Interviewer: The target is the YjbR protein from Pseudonocardiaceae: MSPPTPHSGSSGQGLEELLEELRRRKWVLHLFGGREAPEIYAAVHRWPTCADVIILRDEHRASAYRVPTFPGTDVFHPRVVTWQYHATPVWTLRAVLTLAEPGTPGAPLQALRPQPDCRIPAELRRDVTIRPTGTPTEGDDGGGPPACA

The starting binder is a nanobody: EVQLVESGGGLVQPGGSLTLSCAASGFFLRLSMRAWYRQAPGKKRELVAGIDFLGETYYMDSVKGRFTISRDNAKNSVYLQMNSLRAEDTAVYYCATAYTWEIDVFYLESRYSLWGQGTLVTVSS

Computed backbone of the complex, before any changes:
């Protein structure tokens, strides 16, 4: 199944808006390969018994998958996935953001062998985890904070 | 290699204008919060302006109305248009980036993980 042809802005969100949707949904950002020059930009959304993962490798390559979880599961080295999708960042983000919630009609129920792109090599595991905070701080969102000293 | 390269600094008379540019290399810098900082001789480095990956802008009070930050994601670049320049704007200007969802941290210098080498702006008659 091929992703649909992207449109220039009129019917779909661009990359930045799709990433903002991950933040709004409280996905947790993981940067691999160092904070100054990350080599992999990944994000995770955890459900009670599984996790959804997206991995952006460059402007052309991204992977997303749903991995069943139990205590000790390494979601960046899955042994099995129930769904996976590999395309450009924009199409892969669209696919994972439209994936049905676990336990609802349409949620994938397969057991699939993960493709190699569902893994983060051990040598890149200098992970910087960035949790989204809650909503922006009330009362001060209308302007930039003053520089201190 | 992932780099931020500033350009556009120079000598300008009071009341003049300059545009600073910050070119980034690498796909993930497009997905980051960007800021301009400046450091005058003998002073601490201070925030000037910031812009998030969606284009929302923030300014320190000392530059509001005179400076405009903008970004061009197709060119992976950020700009600082500086108008009505004053002697106190003399400084080395640095471009910096933070990979964060957290909009309320743009003023926290420690959250910026990659910095350019700086470009000197001198405002003098």
């Amino acid at each position: 199944m091929s992703p649909p042809t992207p449109h220039s802005g009129s019917s779909g969100q661009g990359l930045e808006e799709l990433l903002e949707e991950l933040r709004r949904r409280k996905w947790v950002l993981h940067l691999f390969g160092g904070r100054e020059a990350p080599e992999i930009y990944a994000a995770v959304h955890r459900w009670p018994t599984c996790a959804d993962v997206i991995i952006l490798r460059d402007e052309h390559r991204a992977s997303a998958y749903r991995v069943p979880t139990f205590p000790g599961t390494d979601v960046f080295h899955p042994r099995v996935v129930t769904w996976q999708y590999h395309a450009t960042p924009v199409w892969t983000l669209r696919a994972v953001l439209t994936l049905a919630e676990p336990g609802t009609p349409g949620a994938p129920l397969q057991a699939l062998r993960p493709q190699p792109d569902c893994r983060i090599p051990a040598e890149l595991r200098r992970d910087v985890t960035i949790r989204p905070t809650g909503t922006p701080t009330e009362g001060d969102d209308g302007g930039g904070p003053p520089a201190c000293a | 290699e992932v780099q931020l390269v500033e350009s556009g600094g120079g000598l300008v008379q009071p009341g003049g204008s300059l545009t600073l540019s910050c070119a980034a290399s690498g796909f993930f810098l497009r997905l980051s919060m960007r800021a301009w900082y400046r450091q005058a001789p003998g002073k601490k480095r201070e925030l000037v302006a910031g812009i998030d990956f969606l284009g929302e802008t923030y300014y320190m009070d000392s530059v509001k109305g005179r400076f405009t930050i903008s970004r061009d994601n197709a060119k992976n670049s950020v700009y600082l248009q500086m108008n009505s320049l004053r002697a106190e704007d003399t400084a080395v200007y640095y471009c910096a980036t933070a990979y964060t969802w957290e909009i309320d941290v743009f003023y926290l210098e420690s959250r910026y993980s990659l910095w350019g080498q700086g470009t000197l702006v001198t405002v003098s008659s």

How does it sit?

Designer: Numbering each chain sequentially, CDR1 residues Phe27, Phe28 and Leu31 cover a patch around target Leu15, Tyr41 and Leu56. CDR2 lies against the target helix bearing Glu16, Leu19 and Glu20. In CDR3, Trp101 meets target Leu22 and Arg23, while Tyr99 and Ser113 hold the target loop at Arg35 and Glu36. All structures and outcomes here are computed, not measured, with each effect judged by comparing predicted interfaces.

Interviewer: What happens with Phe28→Arg, Phe53→Arg, Tyr99→Phe and Phe106→Thr together?

Designer: That design comes out far behind in the prediction, with no reliable placement on the target. Phe28 had nestled against target Pro38, Ile40, Tyr41 and Leu56, where a charge probably fits poorly, but the edits span all three CDRs and none can be singled out.

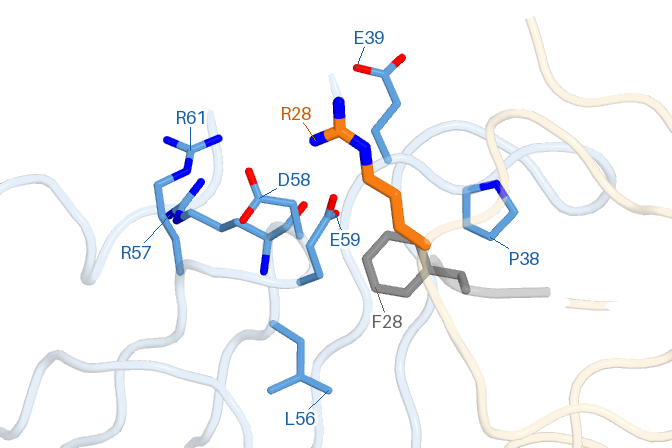
Phe28→Arg overlaid on the earlier pose near target Pro38, Glu39 and Leu56, with the old side chain gray, the new orange and the target blue. Throughout, dashed lines are the polar contacts of just the one model drawn; a bond that most other predictions lack is treated as absent in the text.

Interviewer: And Leu29→Gln, in CDR1?

Designer: It comes out ahead and becomes the baseline. Neither side chain keeps contact with the target, but the pose shifts, and binder Tyr99 trades target Leu31 for Tyr41. The benefit may be indirect, through how the loop settles.

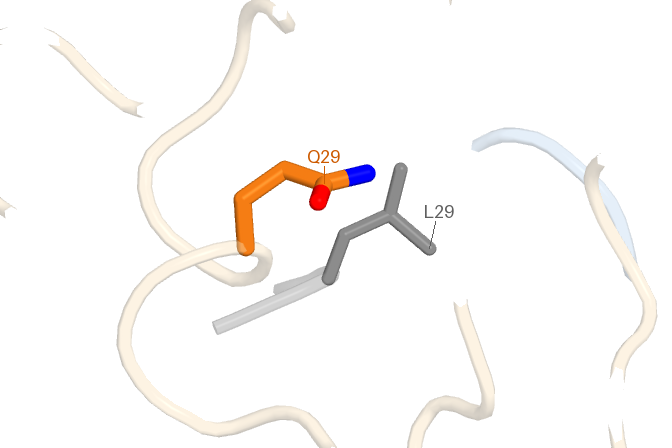
Leu29→Gln, with no target residue near enough to draw.

Interviewer: What about Ile103→Thr, in CDR3?

Designer: The prediction puts it ahead, so it is kept. Isoleucine had rested on target Arg23; threonine lets go, and binder Glu102 takes up that contact. A smaller, more polar residue may suit this charged edge.

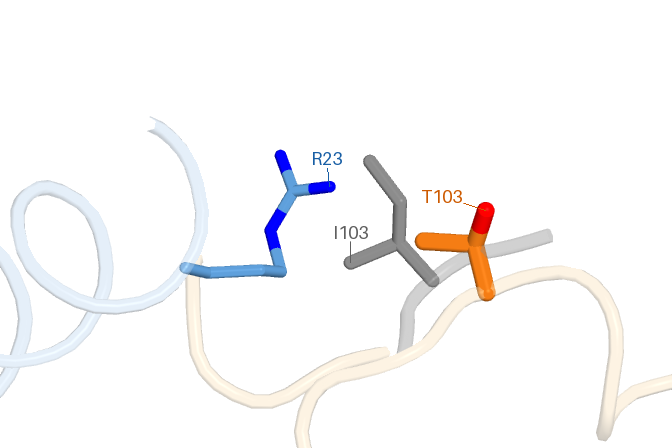
Ile103→Thr beside target Arg23.

Interviewer: How do Leu31→Phe, Thr100→Ile, Asp104→Gly and Ser113→Asp fare?

Designer: Far behind the baseline. Asp113 gains salt bridges to target Arg35 and Arg131, and Ile100 leans on Arg131, but serine's hydrogen bond to the Arg35 backbone disappears. Phe31 keeps leucine's neighbours while losing a backbone hydrogen bond to target Tyr41. Whichever edit is responsible, new charge pairs don't rescue the combination.

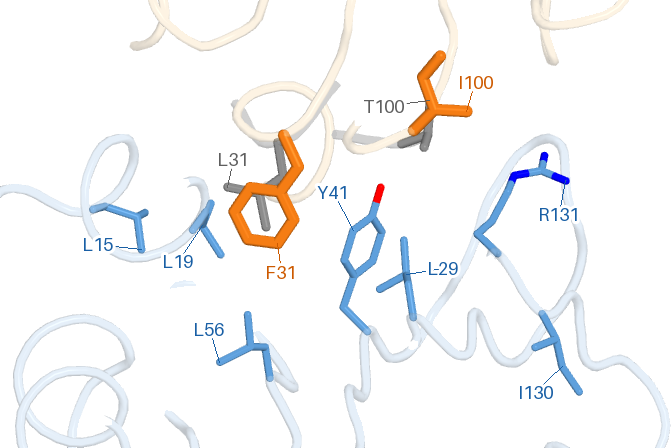
Leu31→Phe and Thr100→Ile among target Leu15, Leu19, Tyr41 and Arg131.

Interviewer: Arg111→Leu, in CDR3?

Designer: It comes out level, and the baseline stands. Arginine only grazes target Arg131 and Thr133, and leucine only brushes Arg35, so this position seems peripheral.

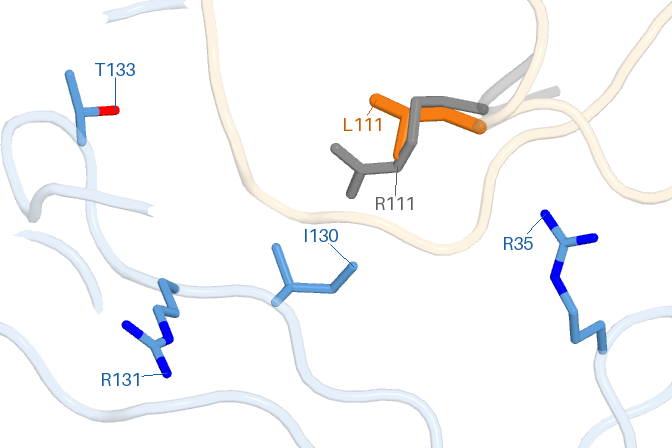
Arg111→Leu near target Arg35, Arg131 and Thr133.

Interviewer: What does Glu56→Gly do in CDR2?

Designer: The design falls behind. Neither residue holds the target, yet hydrogen bonds vanish elsewhere, from binder Leu31 to target Tyr41 and from binder Tyr99 to target Glu36. Glycine's flexibility might unsettle the binding surface.

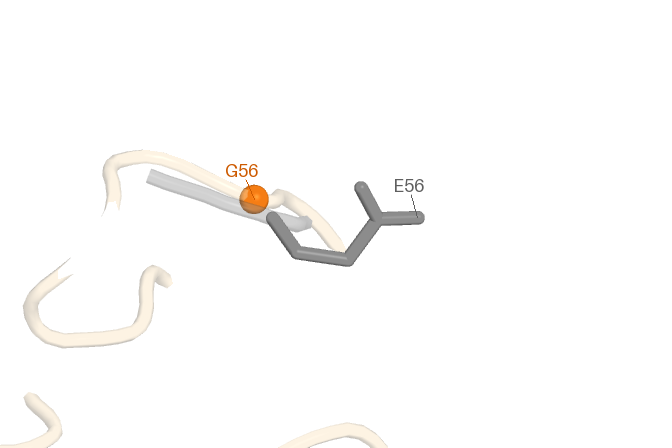
Glu56→Gly, with no target residue within drawing range.

Interviewer: Take Ser32→Ala, Asp52→Asn, Leu108→Asp and Arg111→Lys.

Designer: Together they come out ahead, and all four carry forward. None makes a firm contact, with Lys111 merely skimming target Arg35. Binder Thr103 replaces Glu102 against target Arg23, and binder Leu31 loses its hydrogen bond. These contacts don't explain the gain.

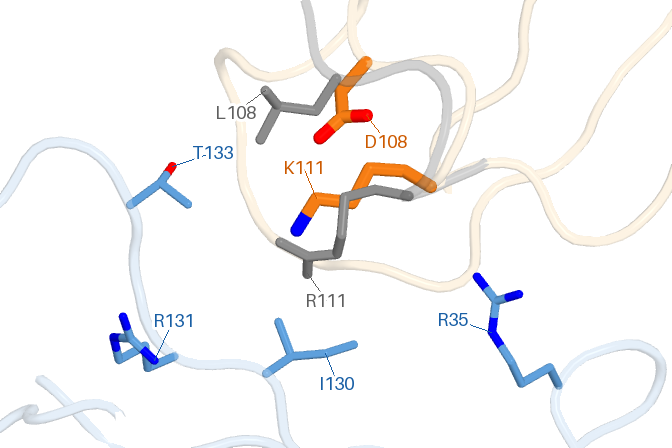
Arg111→Lys and Leu108→Asp with target Arg35, Ile130, Arg131 and Thr133.

Interviewer: And Phe53→Leu, in CDR2?

Designer: Behind in the prediction. The ring spans Glu16, Leu19 and Glu20 on the target helix, whereas leucine reaches only Leu19. Being hydrophobic is apparently not enough.

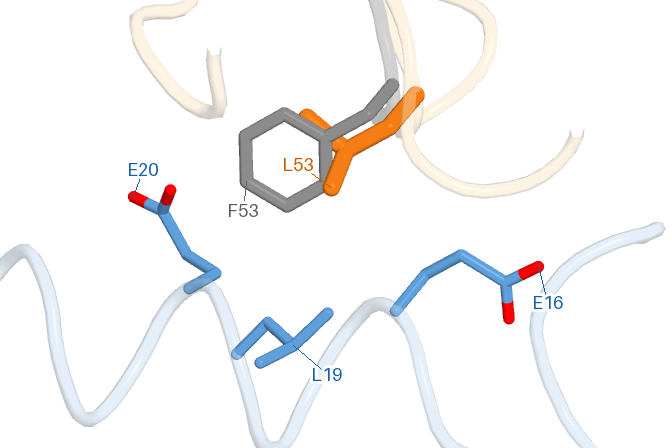
Phe53→Leu facing target Glu16, Leu19 and Glu20.

Interviewer: What comes of Met33→Ile, Trp101→Ile, Phe106→Lys and Lys111→Leu?

Designer: Roughly a tie, so they aren't adopted. Ile101 retains target Leu22 and Arg23, swapping Trp27 and Leu29 for Tyr41, while binder Glu102 gains hydrogen bonds to target Thr133. The other edited positions make little or no contact. Tryptophan may be replaceable, though compensation could hide a cost.

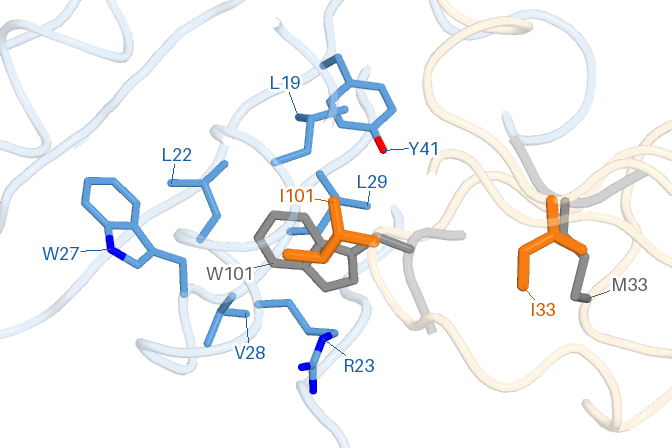
Trp101→Ile and Met33→Ile with target Leu22, Arg23, Trp27, Leu29 and Tyr41.

Interviewer: How about Phe53→Arg by itself?

Designer: It comes out behind. Arginine keeps target Glu16 and forms a salt bridge with Glu20, but gives up Leu19 and brings its positive charge near Arg23. The lost packing and the repulsion plausibly outweigh the pairing.

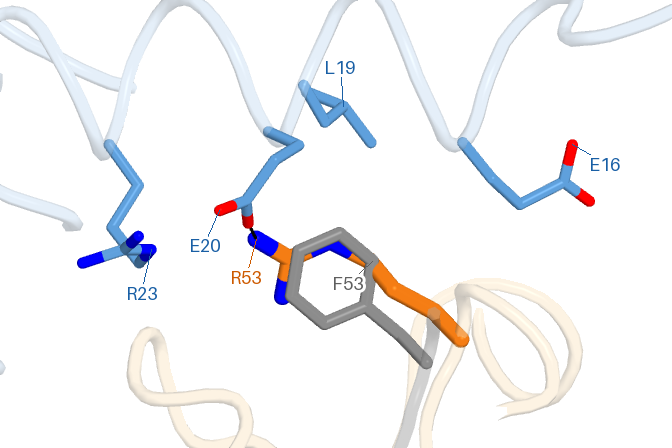
Phe53→Arg alongside target Glu16, Leu19, Glu20 and Arg23.

Interviewer: Tyr99→Thr, in CDR3?

Designer: That design trails the baseline. Threonine still touches target Leu31 and Pro38 and adds Tyr41, but loses both the packing on Glu36 and the hydrogen bond to its backbone. It has a hydroxyl too, but presumably lacks the reach.

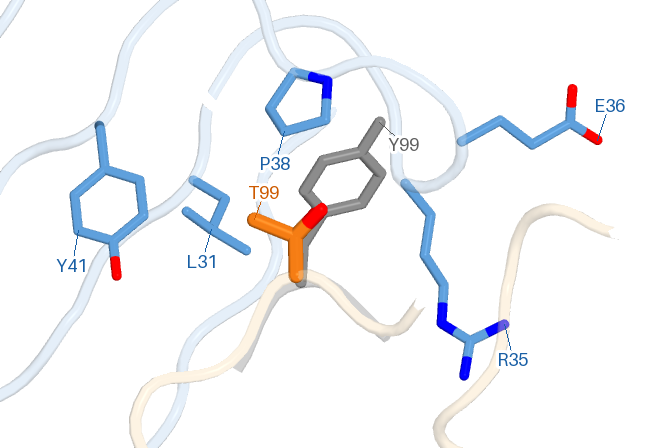
Tyr99→Thr amid target Leu31, Glu36, Pro38 and Tyr41.

Interviewer: Where does Phe53→His land?

Designer: Behind the baseline. Histidine loses target Leu19 and hardly reaches Glu16 and Glu20. Taken with leucine and arginine, this suggests the helix prefers a side chain both broad and nonpolar.

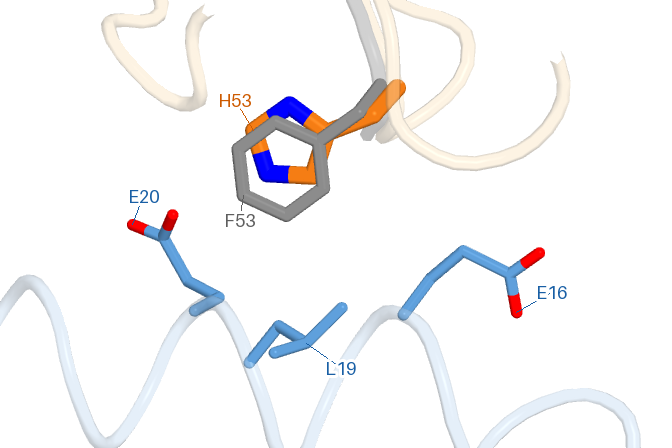
Phe53→His opposite target Glu16, Leu19 and Glu20.

Interviewer: And Phe27→Leu, Glu102→Arg, Ser110→Thr and Ser113→Arg?

Designer: They come out far behind, and the pose becomes too uncertain to read. In the baseline, Phe27 touches target Leu15, Asp58, Glu59 and Pro89, Glu102 touches target Ile130, and both serines hydrogen-bond with target Arg35. Added arginines near that basic surface could be repelled, though the edits' effects can't be separated.

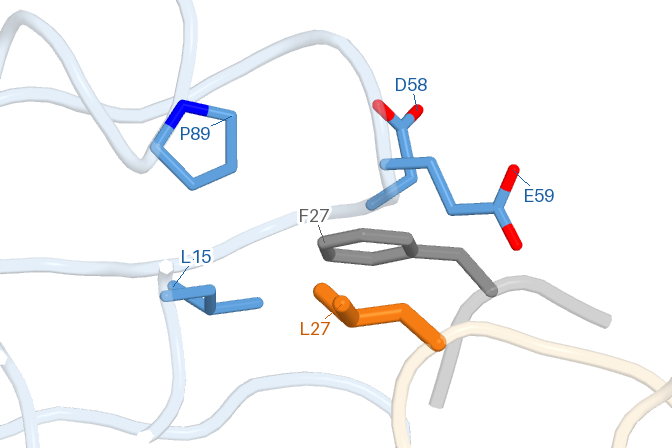
Phe27→Leu with target Leu15, Asp58, Glu59 and Pro89.

Interviewer: What about Lys111→Leu alone?

Designer: The prediction is about unchanged, so lysine stays. Both residues graze target Arg35, and leucine also brushes Arg131, again suggesting a tolerant position.

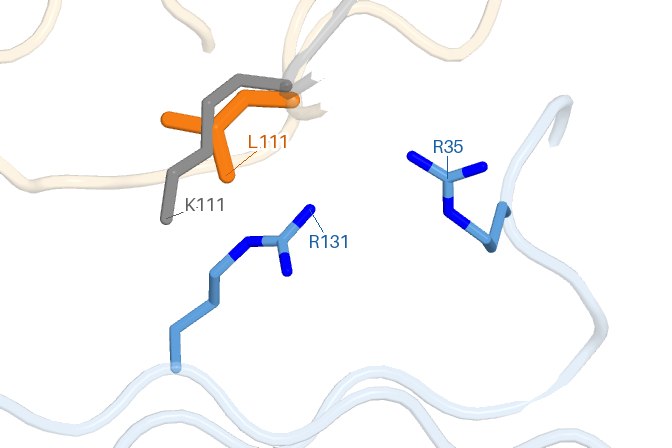
Lys111→Leu near target Arg35 and Arg131.

Interviewer: And Glu102→His, in CDR3?

Designer: It comes out behind. Glutamate's contact with target Ile130 gives way to packing on Thr133 and a hydrogen bond to the Pro132 backbone. Losing a negative charge near target arginines may matter, but the contacts don't settle it.

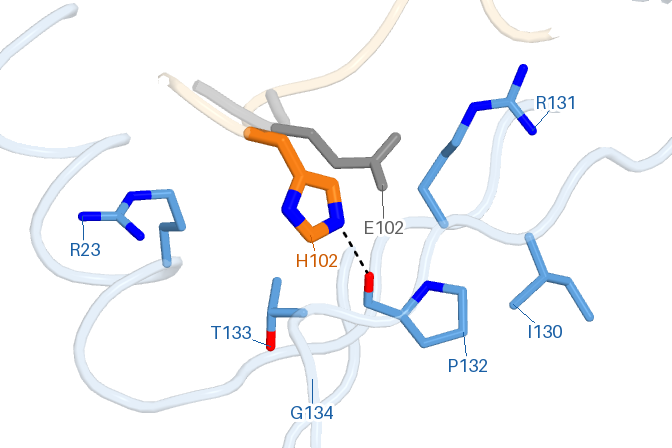
Glu102→His beside target Arg23, Ile130, Pro132 and Thr133.

Interviewer: Which design is best overall?

Designer: The one carrying Leu29→Gln, Ser32→Ala, Asp52→Asn, Ile103→Thr, Leu108→Asp and Arg111→Lys. It comes out far ahead of the start, with a confidently predicted interface: EVQLVESGGGLVQPGGSLTLSCAASGFFQRLAMRAWYRQAPGKKRELVAGINFLGETYYMDSVKGRFTISRDNAKNSVYLQMNSLRAEDTAVYYCATAYTWETDVFYDESKYSLWGQGTLVTVSS

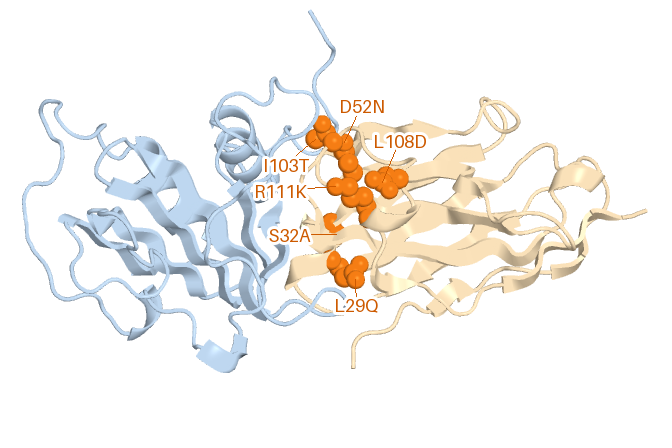
The final complex, with the target pale blue, the binder pale orange and the changed side chains as orange spheres.

Interviewer: So what does this target want from a binder?

Designer: The predictions favor keeping a hydrophobic centre and adjusting its surroundings, where all the retained edits lie. Binder Phe27, Phe28 and Leu31 cover the patch around target Leu15 and Tyr41, though none is edited alone. The clearest preferences are a broad nonpolar ring at binder position 53, tyrosine's reach at 99, and glutamate over histidine at 102.

Around that centre, binder Arg30 and Asn73 make polar contacts with target Glu16, and Ser110 and Ser113 with target Arg35. Binder position 101 may accept another hydrophobic residue, and 111 is permissive. The predictions argue against glycine at 56, and against trading existing packing or backbone hydrogen bonds for new salt bridges.